# Nanobody variants against a Sen15 domain-containing protein

The target is the tRNA-splicing endonuclease subunit Sen15 domain-containing protein from Agaricomycetes.

Target sequence: MFTPATHPSAEILAPLLSKYPATSSSLFQVYNDVRYAQSWTDVQVVDLGERGAVKGKRSDTDEDEPETSYVVPCRISETISFSWIQEAFSALDGPEAVYLGITADDSSVVYYKLSKGIVKPPL

Starting nanobody, numbered sequentially along its chain: QLQLVESGGGLVQAGGSMRLSCAASGSIIGDLMGWHRQAPGKQRELVAAILLRLQMYDDSVKGRFTISRDNTKNTVYLQMNSLKVEDTAVYYCARTDLARGNTIYWGQGTQVTVSS

Predicted structure:
Amino acid sequence: MFTPATHPSAEILAPLLSKYPATSSSLFQVYNDVRYAQSWTDVQVVDLGERGAVKGKRSDTDEDEPETSYVVPCRISETISFSWIQEAFSALDGPEAVYLGITADDSSVVYYKLSKGIVKPPL
Amino acid sequence: QLQLVESGGGLVQAGGSMRLSCAASGSIIGDLMGWHRQAPGKQRELVAAILLRLQMYDDSVKGRFTISRDNTKNTVYLQMNSLKVEDTAVYYCARTDLARGNTIYWGQGTQVTVSS
């Protein structure tokens, strides 16, 4: 019998999957895509207070010490608030950009880089 | 340069509905498209945005306003329901160039006036 406890990512993800069931499938898909398909290094989960997110270092760069990248998982048909996006940037230590990891029902993930300024217009 | 043309504004009674349209001169697939508004004496504020099918709203309009897009017509819509006097503003369509961070390309705006 297969259980979540036997999946390689289950122990790392379980606390956040239990805490945020509405976004659990998108977190699971993004984490596994980033960790195993994209082969990022130093991959960790982050609790944003409303959902989990993923951070890590991209493997597709020539840099010896690439900057930490952040991915916020979202379902493709989801509706979110701008105040939530602002809180996500703050919780991730104020990066200049994050990736939205947009998930679909067919388990595909599309990544879209979102600048910090998108939620607070310039003067 | 992509041009944005808003339409659909006008006068409406409180509690009423109105639909704004924003026609783009070229493809908007993959772009972050949004609606901003500016009331007299206030700063311009982002009201709603759409990225692919992901919808984003300011809390003051969530549940009353719906943003949508038709990529075959290169058009973005804002359906505004349960309008309040405080929704009175000039509404601007915007394209945000995510590759350059915070560069925003604006339409000319359309006036929405909600009367009591």
């Amino acid at each position: 019998m297969f259980t979540p406890a036997t999946h390689p990512s289950a122990e790392i993800l379980a606390p956040l999957l239990s805490k945020y069931p509405a976004t659990s499938s998108s977190l699971f898909q993004v984490y596994n895509d980033v960790r195993y398909a994209q082969s990022w290094t130093d991959v960790q989960v982050v609790d944003l207070g409303e959902r989990g997110a993923v951070k890590g270092k991209r493997s597709d760069t020539d840099e010896d010490e690439p900057e930490t990248s952040y991915v916020v998982p979202c379902r493709i048909s989801e509706t979110i608030s701008f105040s939530w996006i602002q809180e996500a940037f703050s919780a991730l230590d104020g990066p200049e950009a994050v990736y939205l990891g947009i998930t679909a029902d067919d388990s595909s993930v599309v990544y879209y880089k979102l600048s910090k300024g998108i939620v607070k217009p310039p003067l | 340069q992509l041009q944005l043309v808003e339409s659909g504004g006008g006068l409406v009674q409180a509690g009423g509905s109105m639909r704004l349209s924003c026609a783009a001169s070229g493809s908007i697939i993959g772009d972050l498209m949004g609606w901003h508004r500016q009331a007299p004496g206030k700063q311009r504020e982002l009201v709603a945005a759409i990225l692919l099918r992901l919808q984003m709203y300011d809390d003051s309009v969530k549940g009353r306003f719906t943003i949508s897009r038709d990529n075959t017509k290169n058009t973005v819509y804002l359906q505004m329901n349960s309008l309040k006097v405080e929704d009175t503003a000039v509404y601007y369509c915007a394209r945000t160039d995510l590759a350059r961070g915070n560069t925003i390309y604006w339409g000319q705006g359309t006036q929405v006036t909600v009367s009591s």

All structures and binding outcomes here are predictions, with no measured affinities behind them.

1. With p.Ala49Leu + p.Gln55Leu, computed binding goes down from the starting nanobody, which remains the running best. Binder residue 49 rests against target Phe82 as either alanine or leucine. Binder residue 55 keeps its hydrogen bonds to target Glu78 and Ile80, which join backbone to backbone and so can survive a change of side chain. These preserved contacts do not explain the decline.

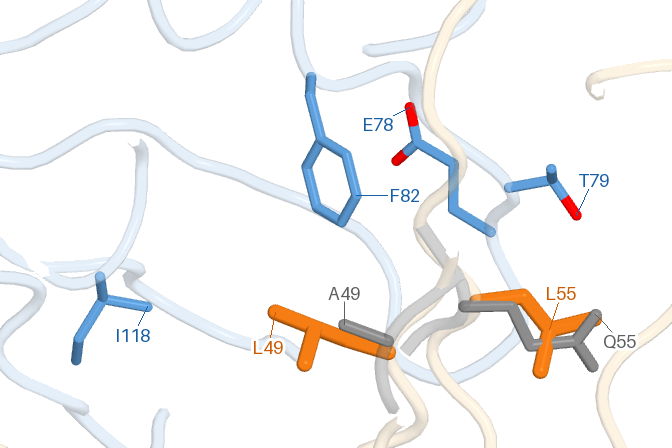
Close-up of p.Ala49Leu + p.Gln55Leu, with old side chains in gray, new ones in orange, and target Glu78, Thr79, Phe82 and Ile118 in blue. Here and below, any dashes link polar atoms that lie close in one sampled model; the text goes by what most predictions agree on, which may be fewer bonds.

2. The pair p.Leu51Val + p.Met56Ile is predicted to be deleterious and is set aside. Binder Val51 still meets target Tyr112, while binder Ile56 retains target Ile80, Phe82 and Ile85 and adds Ser81. Elsewhere, binder Leu32 loses target Ile118. Shortening one hydrophobic side chain and stiffening another may worsen the fit even when their partners are retained.

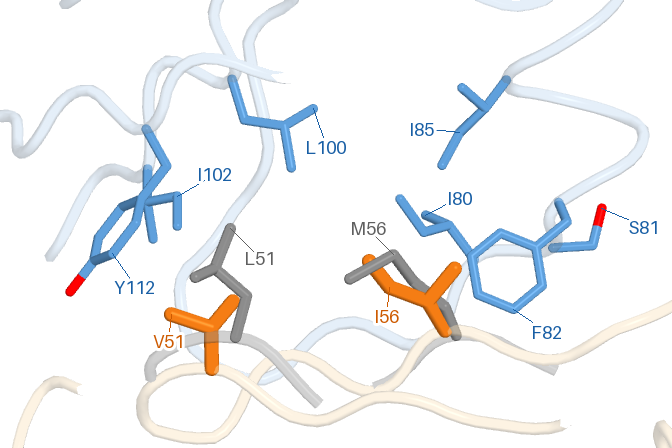
The mutations p.Leu51Val + p.Met56Ile beside target Ile80, Phe82, Ile85 and Tyr112.

3. The design carrying p.Asp31Gly + p.Arg53Gly is predicted to bind more tightly and becomes the running best. Binder Asp31 has no stable target contact, and its replacement only grazes target Tyr112. In the binder's CDR2 loop, Arg53 lies against target Ile76, whereas Gly53 merely brushes Ile76, Ser77 and Glu78. Neighboring binder Leu52 now reaches target Ile76 and Ile102. Glycine's backbone freedom may let the loop settle onto this hydrophobic patch, although either mutation could contribute.

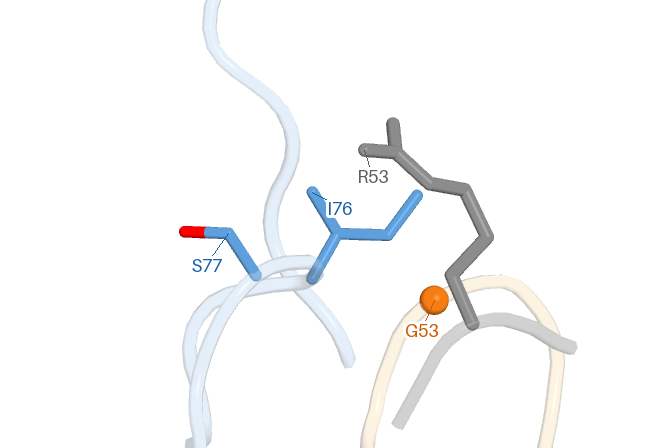
The site of p.Arg53Gly, with target Ile76 and Ser77.

4. Computed binding goes up with p.Leu51Ile + p.Asn102Gln, and both mutations are carried forward. Binder residue 51 contacts target Ile102 and Tyr112 before and after, while binder residue 102 gives up its hydrogen bond to target Ser115. Binder Leu32 gains target Tyr112, and binder Leu54 gains target Ile102. Better hydrophobic packing plausibly outweighs the lost bond.

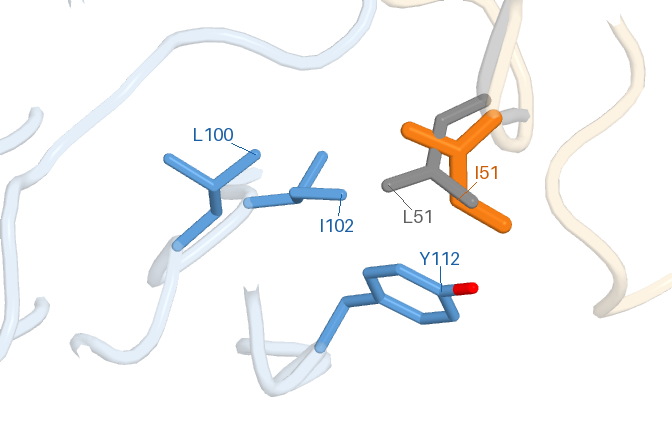
The mutation p.Leu51Ile near target Leu100, Ile102 and Tyr112.

5. Introducing p.Leu32Ile + p.Gln55Leu sends computed binding sharply down, so the running best stands. Binder residue 32 still touches target Tyr112. Binder Leu55 keeps the backbone bonds to target Glu78 and Ile80 and adds contact with Thr79, leaving the large drop unexplained. Leu55 also appears in design 1, which casts suspicion on it without isolating its effect.

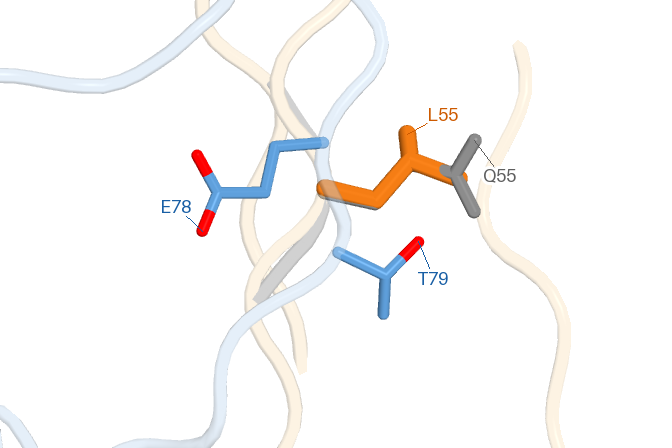
A view of p.Gln55Leu with target Glu78 and Thr79.

6. With p.Gly30Lys + p.Asp58Ile, the nanobody is predicted to bind more weakly, and neither mutation is kept. Binder residue 30 has no lasting target contact in either form, and binder residue 58 only skims target Phe82. Binder Ala49, however, loses its contact with that ring, suggesting that changes at the edge of an interface can disturb packing indirectly.

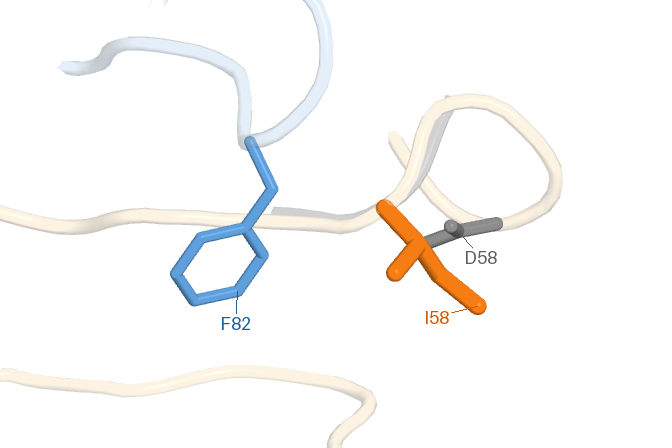
The mutation p.Asp58Ile next to target Phe82.

7. The combination p.Leu32Phe + p.Leu52Phe is predicted to be deleterious and is dropped. Binder residue 32 moves from target Tyr112 to Leu114 and Ile118. Binder residue 52 holds target Ile76 and Val110 but trades Ile102 for Tyr112. The flat, rigid rings may fit these surfaces less well than leucine, despite being hydrophobic too.

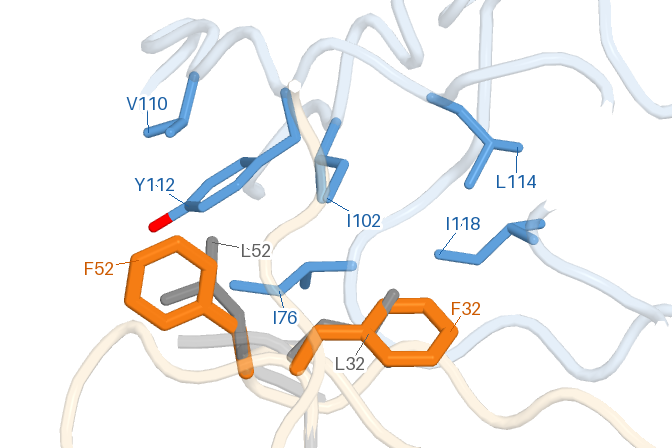
The mutations p.Leu32Phe + p.Leu52Phe among target Ile76, Ile102, Val110, Tyr112, Leu114 and Ile118.

8. For p.Gly53Val + p.Ala99Arg, computed binding goes down steeply, leaving the running best in place. Binder residue 99 makes no steady contact before or after. Binder Val53 presses on target Ile76 where glycine only brushes it, but binder Leu54 and Gln55 lose their backbone bonds to target Ile76 and Glu78, respectively. Binder Leu52 also loses target Ile102. Valine probably restricts the loop's shape, gaining a local contact at its neighbors' expense.

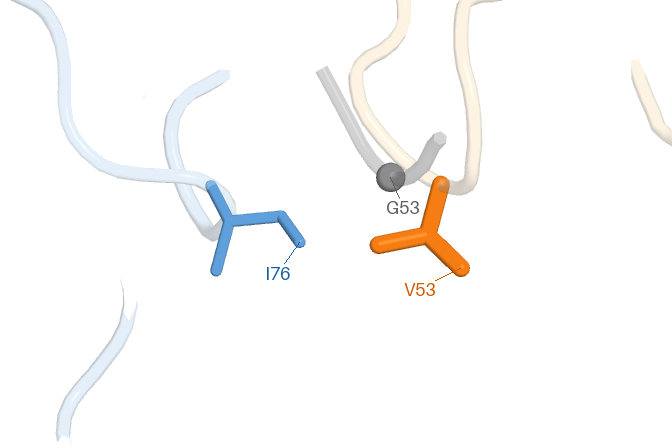
The site of p.Gly53Val, with target Ile76.

9. The design with p.Gly30Ile + p.Leu52Phe is predicted to bind more weakly and is not retained. Binder residue 30 still finds no stable partner, while binder Phe52 keeps target Ile76 and Val110 and loses Ile102. The same loss occurs in design 7, supporting the inference that leucine suits this patch better, though a cost from replacing binder Gly30 remains possible.

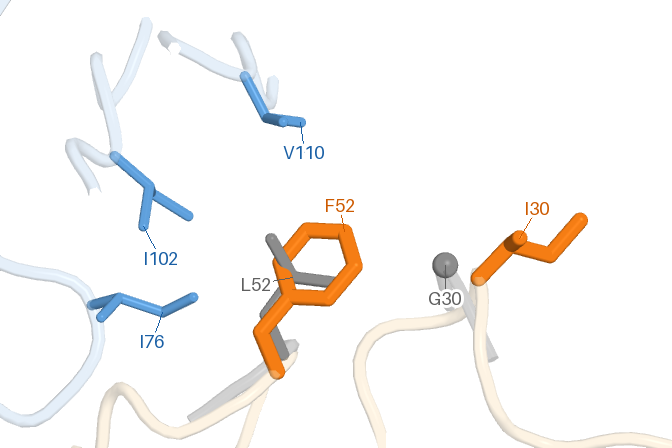
The mutations p.Gly30Ile + p.Leu52Phe, shown with target Ile76, Ile102 and Val110.

10. Together, p.Ile51Leu + p.Met56Phe are predicted to be roughly neutral, and the running best is unchanged. Binder residue 51 keeps target Ile102 and Tyr112, and binder residue 56 keeps target Ile80, Phe82 and Ile85. Shifts elsewhere may cancel out: for example, binder Leu98 gains a backbone bond to target Ser115, while binder Leu32 loses target Tyr112.

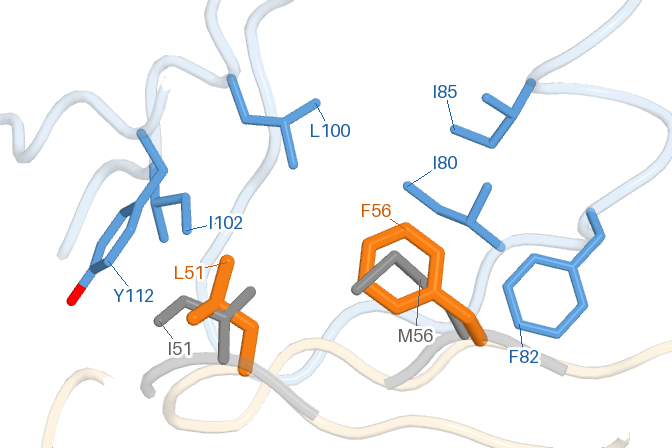
A view of p.Ile51Leu + p.Met56Phe with target Ile80, Phe82, Ile85, Ile102 and Tyr112.

11. The pair p.Gly53Ser + p.Tyr57Pro is predicted to be strongly deleterious and is discarded. Binder Ser53 makes the same faint contacts as glycine. Binder Pro57 keeps the contact with target Thr79 and the backbone bond to Phe82 but loses the bond to Ile80, a target residue that binder Met56 also stops touching. Proline has no backbone amide hydrogen to donate, which likely explains the broken bond, though serine may share in the decline.

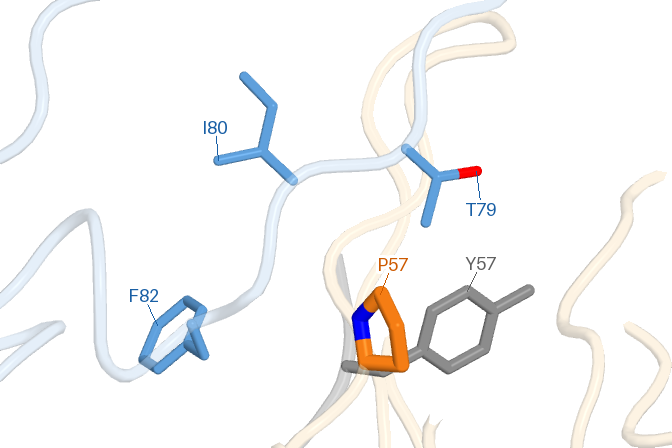
The mutation p.Tyr57Pro alongside target Thr79, Ile80 and Phe82.

12. Computed binding goes down with p.Gly53Asn + p.Gln55His, so neither is carried forward. Binder His55 preserves the backbone bonds to target Glu78 and Ile80. Binder Asn53 sits more firmly on target Ile76 than glycine does, but binder Leu54 loses target Cys74. As in design 8, a side chain at binder position 53 may unsettle the residue beside it.

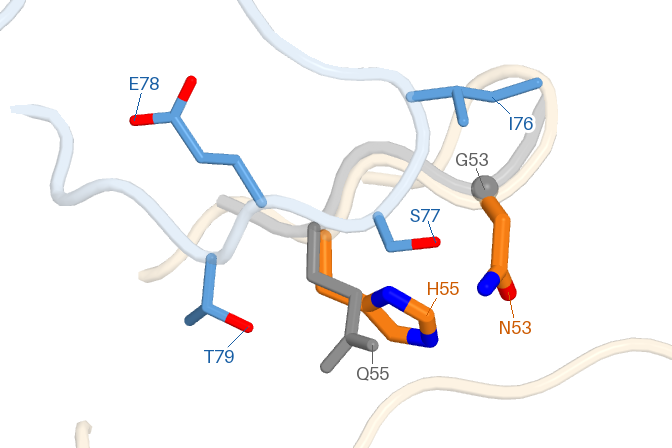
The mutations p.Gly53Asn + p.Gln55His along target Ile76, Ser77, Glu78 and Thr79.

13. With p.Leu54Trp + p.Leu98Trp, the design is predicted to bind far more weakly, and the running best stays. Beforehand, binder Leu54 nestles among target Cys74, Glu78, Ile80 and Ile102, while binder Leu98 only grazes target Tyr112 and Lys113. The mutant cannot be placed reliably on the target, so its contacts are unknown. Crowding by tryptophan at the closely surrounded position 54 is a reasonable guess.

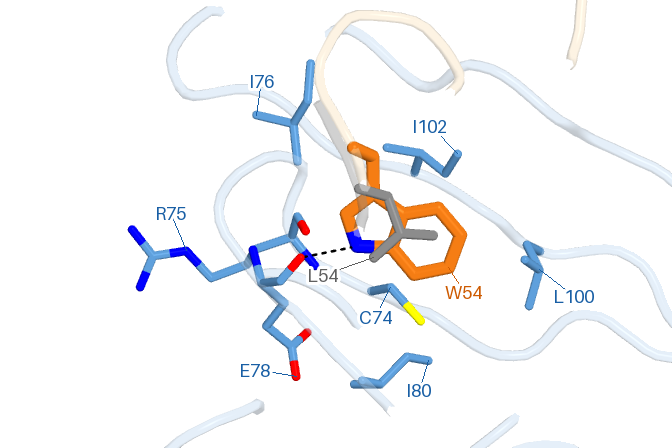
The site of p.Leu54Trp, with target Cys74, Ile76, Glu78, Ile80 and Ile102.

14. The combination p.Tyr57His + p.Leu98Gln is predicted to be beneficial and joins the running best. Binder His57 keeps the backbone bonds to target Ile80 and Phe82 while shifting its packing from Thr79 to Ser81. Binder Gln98 rests against target Tyr112, which leucine scarcely reaches. Both new side chains are polar and may suit these hydroxyl-bearing partners, but their contributions cannot be separated.

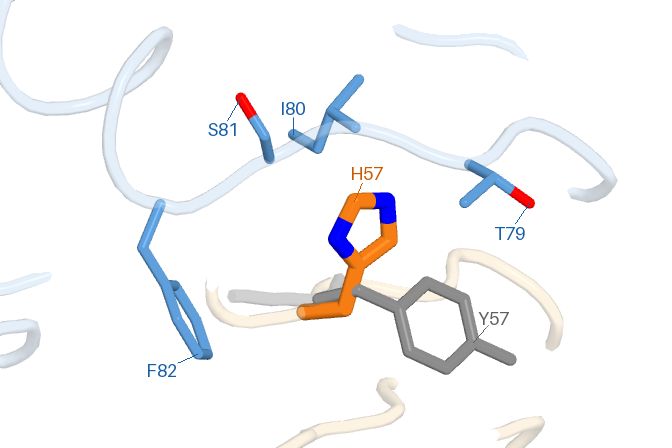
The mutation p.Tyr57His beside target Thr79, Ile80, Ser81 and Phe82.

15. Adding p.Ala49Glu + p.Gly101Asp brings computed binding down, and both are left behind. Binder residue 49 still meets target Phe82, but now places a carboxylate near a hydrophobic ring, where shedding water may be costly. Binder residue 101 loses its light touch on target Ser115, and binder Leu46 loses target Ile118.

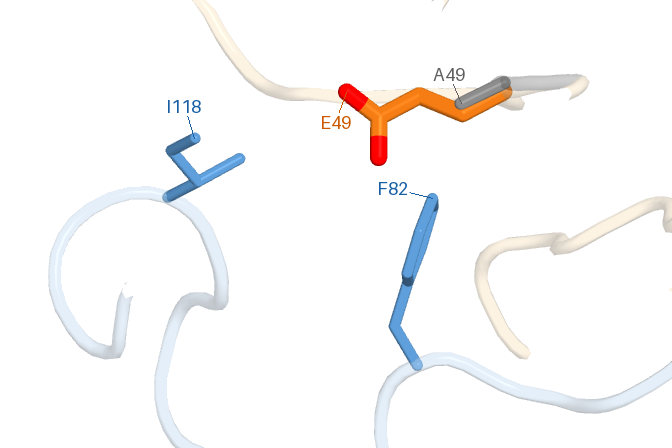
A view of p.Ala49Glu with target Phe82 and Ile118.

16. The design bearing p.Met56Phe + p.Gln98Leu is predicted to bind more weakly and does not replace the running best. Both residues keep their partners, with binder Phe56 adding target Leu100 and binder Leu98 adding a backbone bond to target Ser115. However, binder Leu32, Leu46 and Ala49 lose target Tyr112, Ile118 and Phe82, respectively. Since Phe56 is part of a neutral pair in design 10, the cost may lie in removing Gln98 or in the different surrounding sequence.

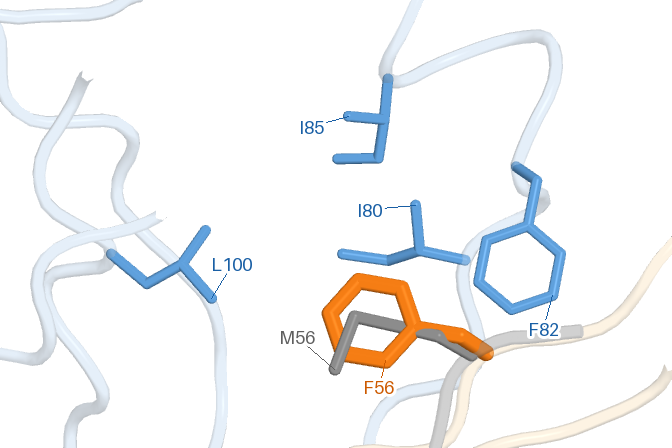
The mutation p.Met56Phe among target Ile80, Phe82, Ile85 and Leu100.

The best design overall is design 14, which is predicted to bind far more tightly than the start. It carries p.Asp31Gly + p.Leu51Ile + p.Arg53Gly + p.Tyr57His + p.Leu98Gln + p.Asn102Gln.

Its sequence: QLQLVESGGGLVQAGGSMRLSCAASGSIIGGLMGWHRQAPGKQRELVAAIILGLQMHDDSVKGRFTISRDNTKNTVYLQMNSLKVEDTAVYYCARTDQARGQTIYWGQGTQVTVSS

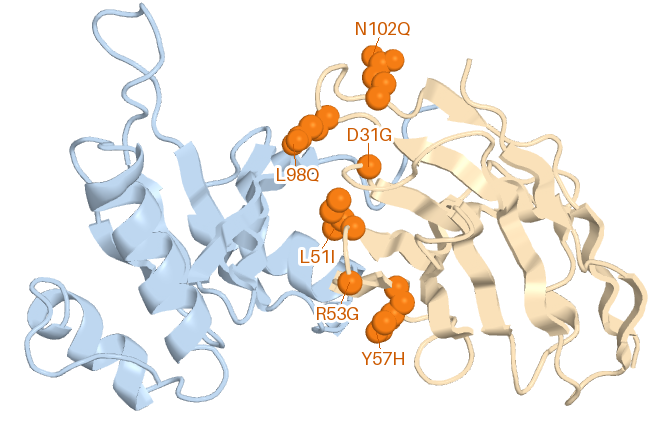
The whole final complex, with the target in pale blue, the binder in pale orange and the side chains that differ from the start as orange spheres.

Against this target, the predictions favor an interface built on CDR2, with the backbone of binder residues 54, 55 and 57 hydrogen-bonded along target Ile76, Glu78, Ile80 and Phe82. Around those bonds they favor medium-sized hydrophobic side chains. Binder Ile51, Leu52 and Leu54 converge on target Ile102, while binder Met56, Leu46 and the small Ala49 gather around target Phe82. Glycine is preferred at binder position 53, apparently because it lets its neighbors fit. The favored polar residues are binder Gln55, His57 and Gln98, the last joining binder Leu32 on target Tyr112.

Because the mutations come in pairs, each single-position preference is an inference. With that limit, the predictions argue against a side chain at binder position 53, proline at 57, aromatic bulk at 52 or 54, leucine at 55, and a larger or charged residue at 49. They favor preserving the backbone pairing and the packing around it over adding a contact at any one residue.